# Designing a nanobody against FtsN

The target is the cell division protein FtsN from Enterobacterales.

Target sequence: MQPKPQETAKAKPAEKASSQRWMVQCGSFKGTDQAESVRAGLAFEGFESRITTGGGWNRVVIGPYKDRASADSTLKRLRSSGHSSCIPLSVGG

Starting nanobody, numbered sequentially rather than by an antibody scheme: QVQLQESGGGLVQAGGSLRLSCAVSGITFSESSFYWYRQAPGKQRELVAIIFSSGSAYYADSAKGRFTISRDNTKNTVYLQMDNLKPEDTAVYYCNAYRIDVRYWGQGTQVTVSS

The two are predicted to dock like this:
């Protein structure tokens, strides 16, 4: 099915002003070495990622993306490259 | 005013060796990760090697066993030792730094491997 031709200049305030962002998480590890190894593998496949830390975990994340569709597009590319364990995350809010 | 200055490129015969250098200023070197990319004519730029601030190094399959990335924190310099060079290694090689979600690029240095 082709993209819909429906374009509207009107948007609900919540849709226009959303602070919600999307990320793709490709692992969460206690060890920095494990996170670095995953990040390197992603880099060689053309995926730019970073490590975020919190609660004693090192998370490998790609993004941010402004909507879920953009994150899903990245997830599809990740699957094709053999990184099928990555998941979408909603952040912000 | 982060600066990355590559050097050490040139013309070399197949089977030869070159050592590329990347002099870094304007960032905290010891906390930065460094990358070597290359781009051959008509091709997409590809990542060749990574060295993280931890000192851990990783390589593209095309580079494993022939290339070695290293860093010298006292000279704020990153190196790429390239051995057993092949004509397909011909490309412009770029040094790249990553720190706090910001990526910095050098100008590149040409490597030409003649058969």
């Amino acid at each position: 099915m082709q993209p819909k031709p429906q374009e509207t200049a009107k948007a609900k305030p919540a849709e226009k002003a959303s602070s919600q962002r999307w990320m793709v998480q490709c692992g969460s590890f206690k060890g920095t070495d494990q996170a670095e190894s995953v990040r390197a593998g992603l880099a060689f496949e053309g995926f730019e990622s970073r490590i975020t830390t919190g609660g004693g975990w090192n998370r490998v994340v790609i993004g941010p993306y402004k909507d879920r569709a953009s994150a899903d597009s990245t997830l599809k590319r990740l699957r094709s490259s053999g990184h099928s364990s990555c998941i979408p995350l909603s952040v912000g809010g | 005013q982060v600066q990355l200055q590559e050097s050490g490129g040139g013309l070399v015969q197949a089977g030869g060796s070159l050592r590329l250098s990347c002099a870094v200023s304007g960032i905290t070197f010891s906390e930065s990760s460094f990358y070597w990319y290359r781009q051959a004519p008509g091709k997409q730029r590809e990542l060749v090697a990574i060295i993280f601030s931890s000192g851990s190094a990783y390589y593209a399959d095309s580079a494993k066993g022939r290339f070695t990335i290293s860093r010298d924190n006292t000279k704020n310099t990153v190196y790429l030792q390239m051995d057993n060079l092949k004509p397909e290694d011909t490309a412009v090689y770029y040094c790249n730094a990553y720190r706090i979600d910001v990526r910095y690029w050098g100008q590149g240095t040409q490597v030409t491997v003649s058969s």

All structures and changes in binding described here were computed, and none was checked by experiment.

## The loops around target R39

Trial 1, F52I+Y59W, was strongly disfavored by the calculation relative to the starting design, the first reference. In CDR2, F52 had packed against target E36, R39 and A40, while Y59 only grazed target F44. The variant had no reliable pose, and either mutation could have been responsible.

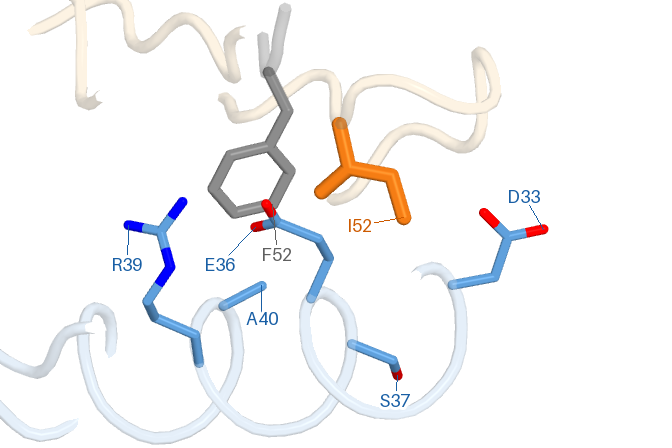
F52I near target E36, R39 and A40, with the old side chain gray, the new one orange and target residues blue. These views use one predicted model apiece and draw its polar contacts as dashes; some don't hold up in repeat predictions, and the text doesn't count them.

In trial 2, S33W+D101E was predicted to impair binding severely. S33 in CDR1 had brushed target R39, and D101 in CDR3 had formed a salt bridge with target R50. Glutamate preserved the charge, but its extra length or the bulk of tryptophan may have disturbed the fit, and no convincing complex emerged.

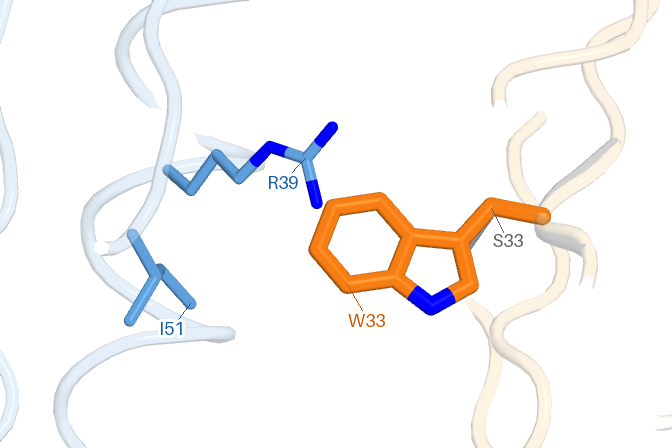
S33W, overlaid on the reference pose, near target R39 and I51.

Y35L+F52M, in trial 3, was far inferior by the score. It replaced two aromatic rings near target R39: the lightly touching Y35 of CDR1 and the well-packed F52. Both replacements were hydrophobic, yet the pose became uncertain, hinting that shape mattered at one or both positions.

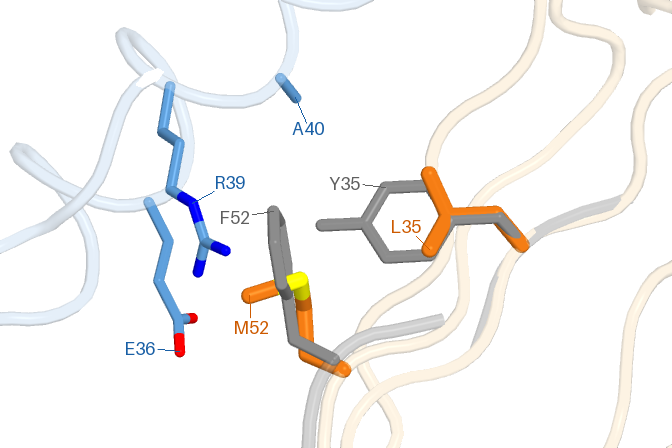
Y35L+F52M, overlaid on the reference pose, near target E36, R39 and A40.

Trial 4 tested F52Q alone, and the calculation strongly disfavored it. No dependable pose remained. A flexible, polar glutamine probably could not replace the flat ring lying against target A40 and the aliphatic parts of E36 and R39.

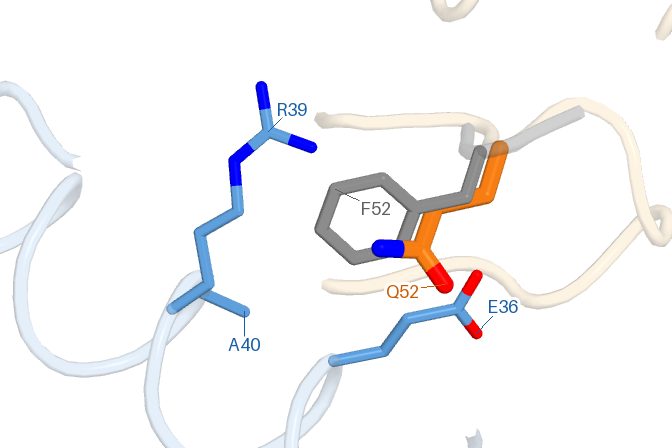
F52Q, overlaid on the reference pose, near target E36, R39 and A40.

For I50H+S56N+Y98F, in trial 5, the prediction was much weaker binding. In CDR2, I50 had packed on target A40 and F44, and S56 had skimmed target E36. Y98 in CDR3 had rested against target R39. A polar histidine may have suited the A40/F44 patch poorly, but without a trustworthy pose the three effects could not be separated.

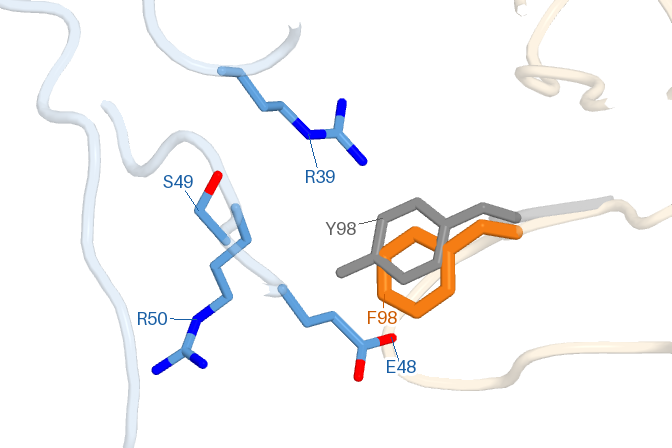
Y98F, overlaid on the reference pose, near target R39, E48, S49 and R50.

## The helical face and its margins

Y59S, in trial 6, was essentially equivalent by the score and was not retained. Serine grazed target F44 just as tyrosine had, suggesting that this ring contributed little to the interface.

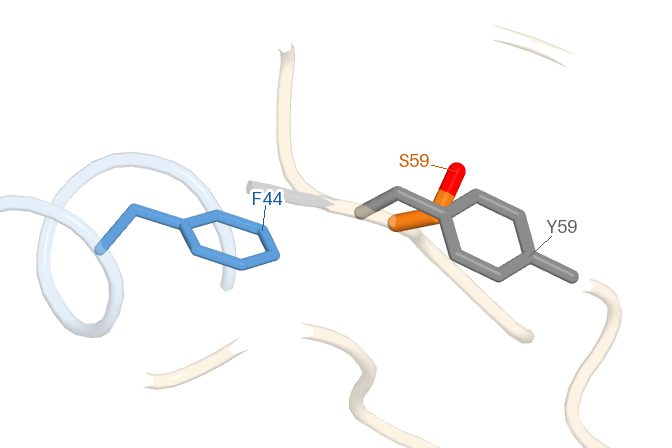
Y59S near target F44.

Trial 7 combined S33V+I50V+S54L and was far inferior by the score. It enlarged the residue beside target R39, shortened the one packed on target A40 and F44, and removed the hydroxyl through which S54 in CDR2 had hydrogen-bonded to target E36. Any of these could have left the pose unresolved.

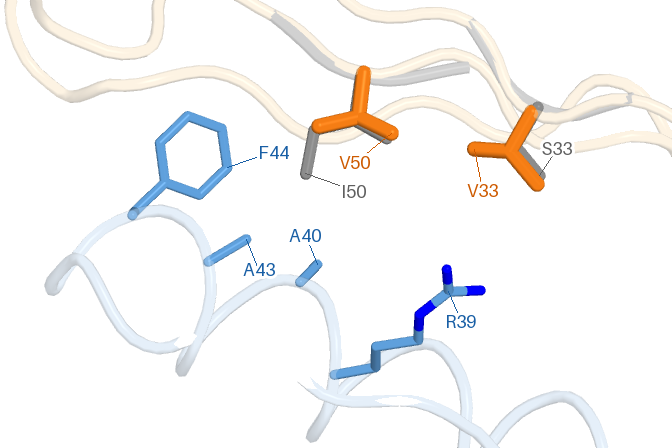
S33V+I50V, overlaid on the reference pose, near target R39, A40, A43 and F44.

Y35N alone, in trial 8, was predicted to impair binding greatly, and the variant could not be placed reliably. The faint contact of Y35 with target R39 did not explain so large an effect. Its ring may instead have supported neighboring binder side chains.

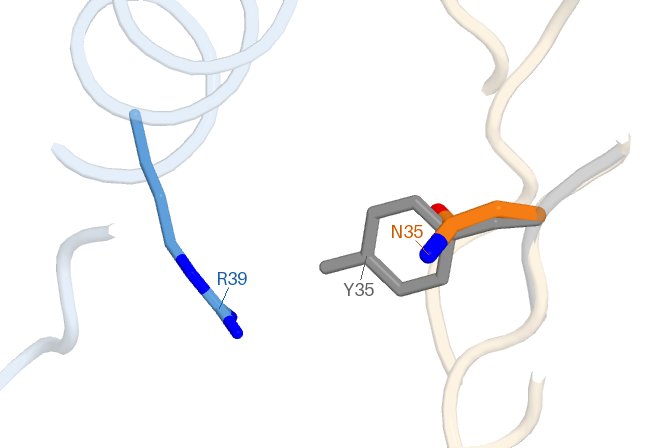
Y35N, overlaid on the reference pose, near target R39.

In trial 9, Y58F was favored by the calculation. Y58 in CDR2 had packed on target S37, A40 and F44; phenylalanine kept these contacts and added target E36. Removing the hydroxyl perhaps let the ring settle more closely along the helix without burying a polar group. This variant became the reference.

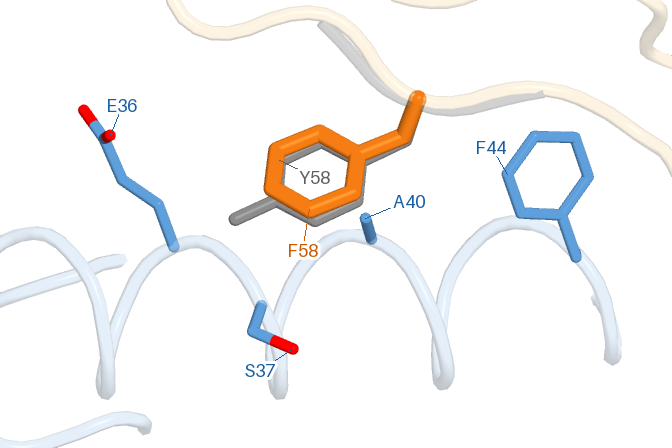
Y58F near target E36, S37, A40 and F44, with the old binder overlaid on the new pose.

The calculation heavily disfavored F58W+Y59I+R103Y in trial 10. These mutations enlarged the ring on the helix, changed its neighbor at the edge of target F44, and removed the salt bridge between R103 in CDR3 and target E48. No credible pose was found, and tryptophan could not be judged separately.

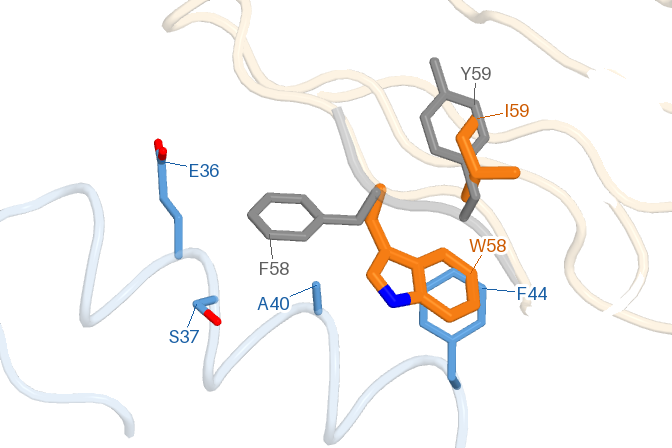
F58W+Y59I, overlaid on the reference pose, near target E36, S37, A40 and F44.

Trial 11, F52L+S54T+V102T, was likewise far inferior by the score, with no secure pose. Threonine kept a hydroxyl where S54 had bonded to target E36, and V102 in CDR3 had made no steady target contact. Loss of the F52 ring was a plausible cause, consistent with F52Q, but was not isolated.

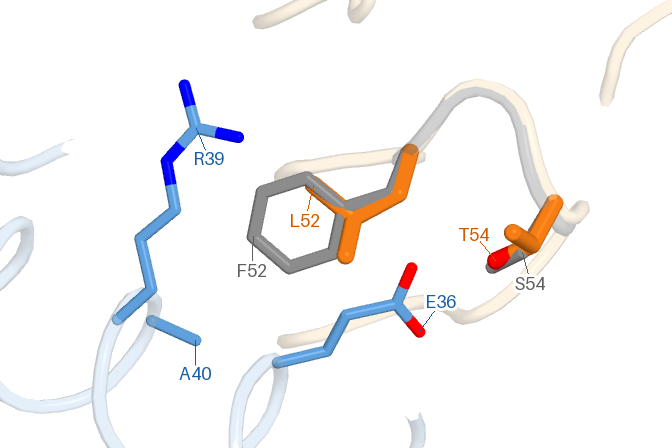
F52L+S54T, overlaid on the reference pose, near target E36, R39 and A40.

## CDR3 and the charged side chains

Y35H+Y59P+R103K, in trial 12, was predicted to impair binding. K103 preserved the salt bridge with target E48 and also packed against it. P59 still grazed target F44, while the light contact at position 35 shifted from target R39 to E48. These modest differences did not explain the decline, although proline may have strained the CDR2 backbone.

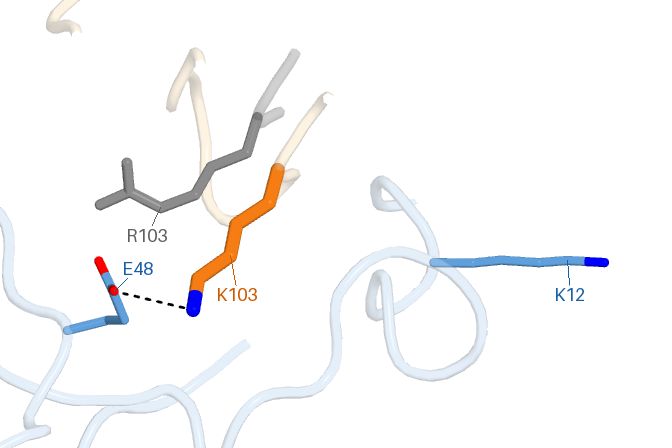
R103K near target K12 and E48.

S33N+Y98E, in trial 13, was far superior by the score. In the reference, Y98 only brushed target R39 and E48, whereas E98 formed a salt bridge with R39. N33 touched that arginine as lightly as serine had. The new charge pair was the likelier source of the gain, though neither mutation was tested alone. Both were carried into the new reference.

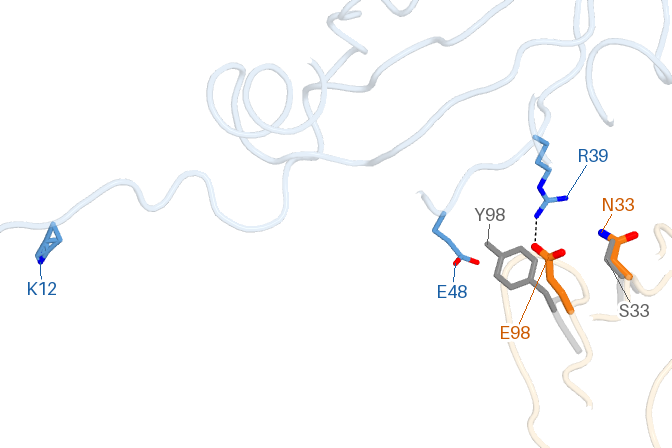
S33N+Y98E near target K12, R39 and E48.

Trial 14 introduced F52Y+D101L+R103H, which was predicted to improve binding. Y52 retained the packing on target E36, R39 and A40 and added a hydrogen bond to the A40 backbone. L101 exchanged the salt bridge with target R50 for packing on E48 and R50. H103 replaced the salt bridge to target E48 with a hydrogen bond and packing.

Long charged side chains also offer nonpolar surface, and covering it may have compensated for the lost ion pairs. The gain belonged to the three mutations as a group, and this variant became the reference.

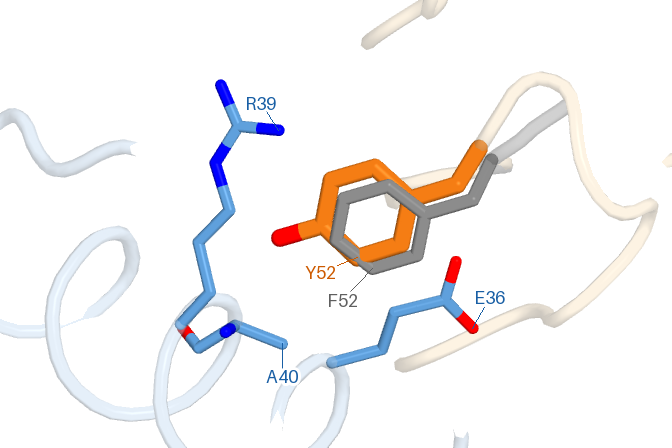
F52Y near target E36, R39 and A40.

## CDR2 along the target helix

In trial 15, F58D was strongly disfavored by the calculation and yielded no reliable complex. The ring had spanned target E36, S37, A40 and F44. Aspartate probably gave up that packing while bringing a negative charge close to E36.

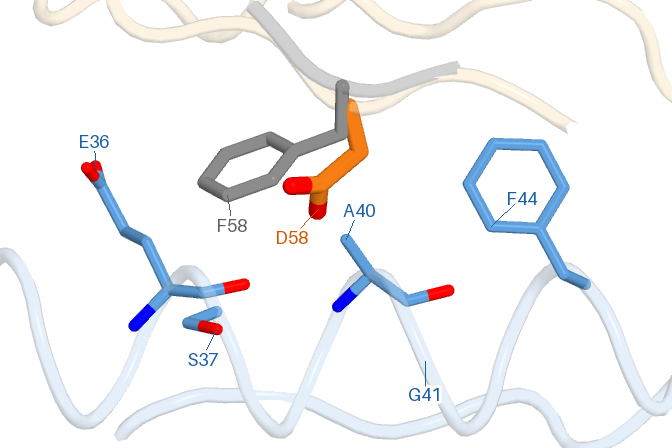
F58D, overlaid on the reference pose, near target E36, S37, A40, G41 and F44.

A large loss of binding was predicted for Y52L+E98Y in trial 16. Leucine lacked both the ring and the hydroxyl of Y52, which had packed on the helix and bonded to target A40. Restoring Y98 removed the salt bridge with target R39. The pose became uncertain, and both losses may have contributed.

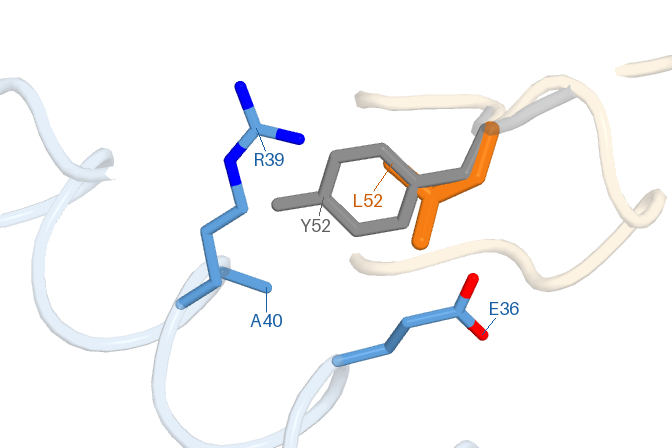
Y52L, overlaid on the reference pose, near target E36, R39 and A40.

F58V, in trial 17, was far inferior by the score, again without a dependable pose. Valine was nonpolar but presumably too short to cover the helix from target E36 to F44. Hydrophobicity alone appeared insufficient here.

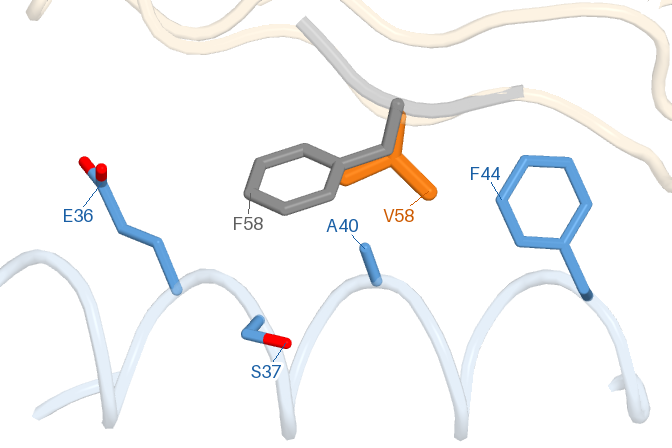
F58V, overlaid on the reference pose, near target E36, S37, A40 and F44.

Trial 18, Y59I, was predicted to impair binding severely, leaving the pose undefined. The marginal contact of Y59 with target F44 offered no explanation. Since serine had been tolerated and a proline variant had kept its pose, both in earlier references, the branched isoleucine may have fitted its own surroundings poorly.

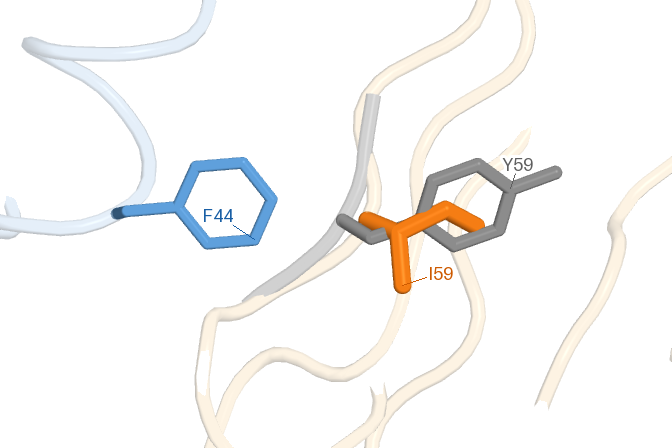
Y59I, overlaid on the reference pose, near target F44.

## The interface as a whole

The best design was that of trial 14, carrying S33N+F52Y+Y58F+Y98E+D101L+R103H. It was far superior to the start by the score, and its interface was modelled with confidence.

Its sequence: QVQLQESGGGLVQAGGSLRLSCAVSGITFSESNFYWYRQAPGKQRELVAIIYSSGSAFYADSAKGRFTISRDNTKNTVYLQMDNLKPEDTAVYYCNAERILVHYWGQGTQVTVSS

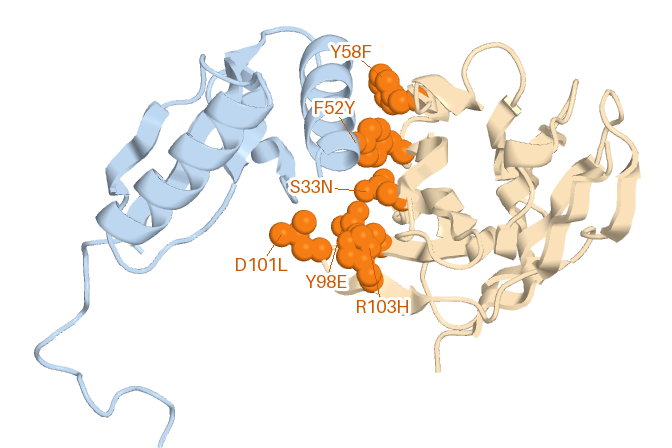
The final complex, with the target pale blue, the binder pale orange and side chains that differ from the start as orange spheres.

The predictions favored broad packing on the target helix from E36 to F44. This meant an aromatic ring at binder position 52, tyrosine in the best design, and phenylalanine at 58. Binder I50 and framework L47 and A60 completed the nonpolar cover over target A40, A43 and F44, while the small hydroxyl side chains S54 and S56 hydrogen-bonded to target E36.

In CDR3, the favored combinations placed glutamate at 98 opposite target R39, leucine at 101 against target E48 and R50, and histidine at 103 beside target E48. The starting salt bridges to E48 and R50 appeared replaceable.

The calculations argued against nonaromatic residues at binder positions 52 and 58, asparagine at 35 and isoleucine at 59. Those last two positions made little contact with the target, so even the margins of this interface could not be assumed free to change.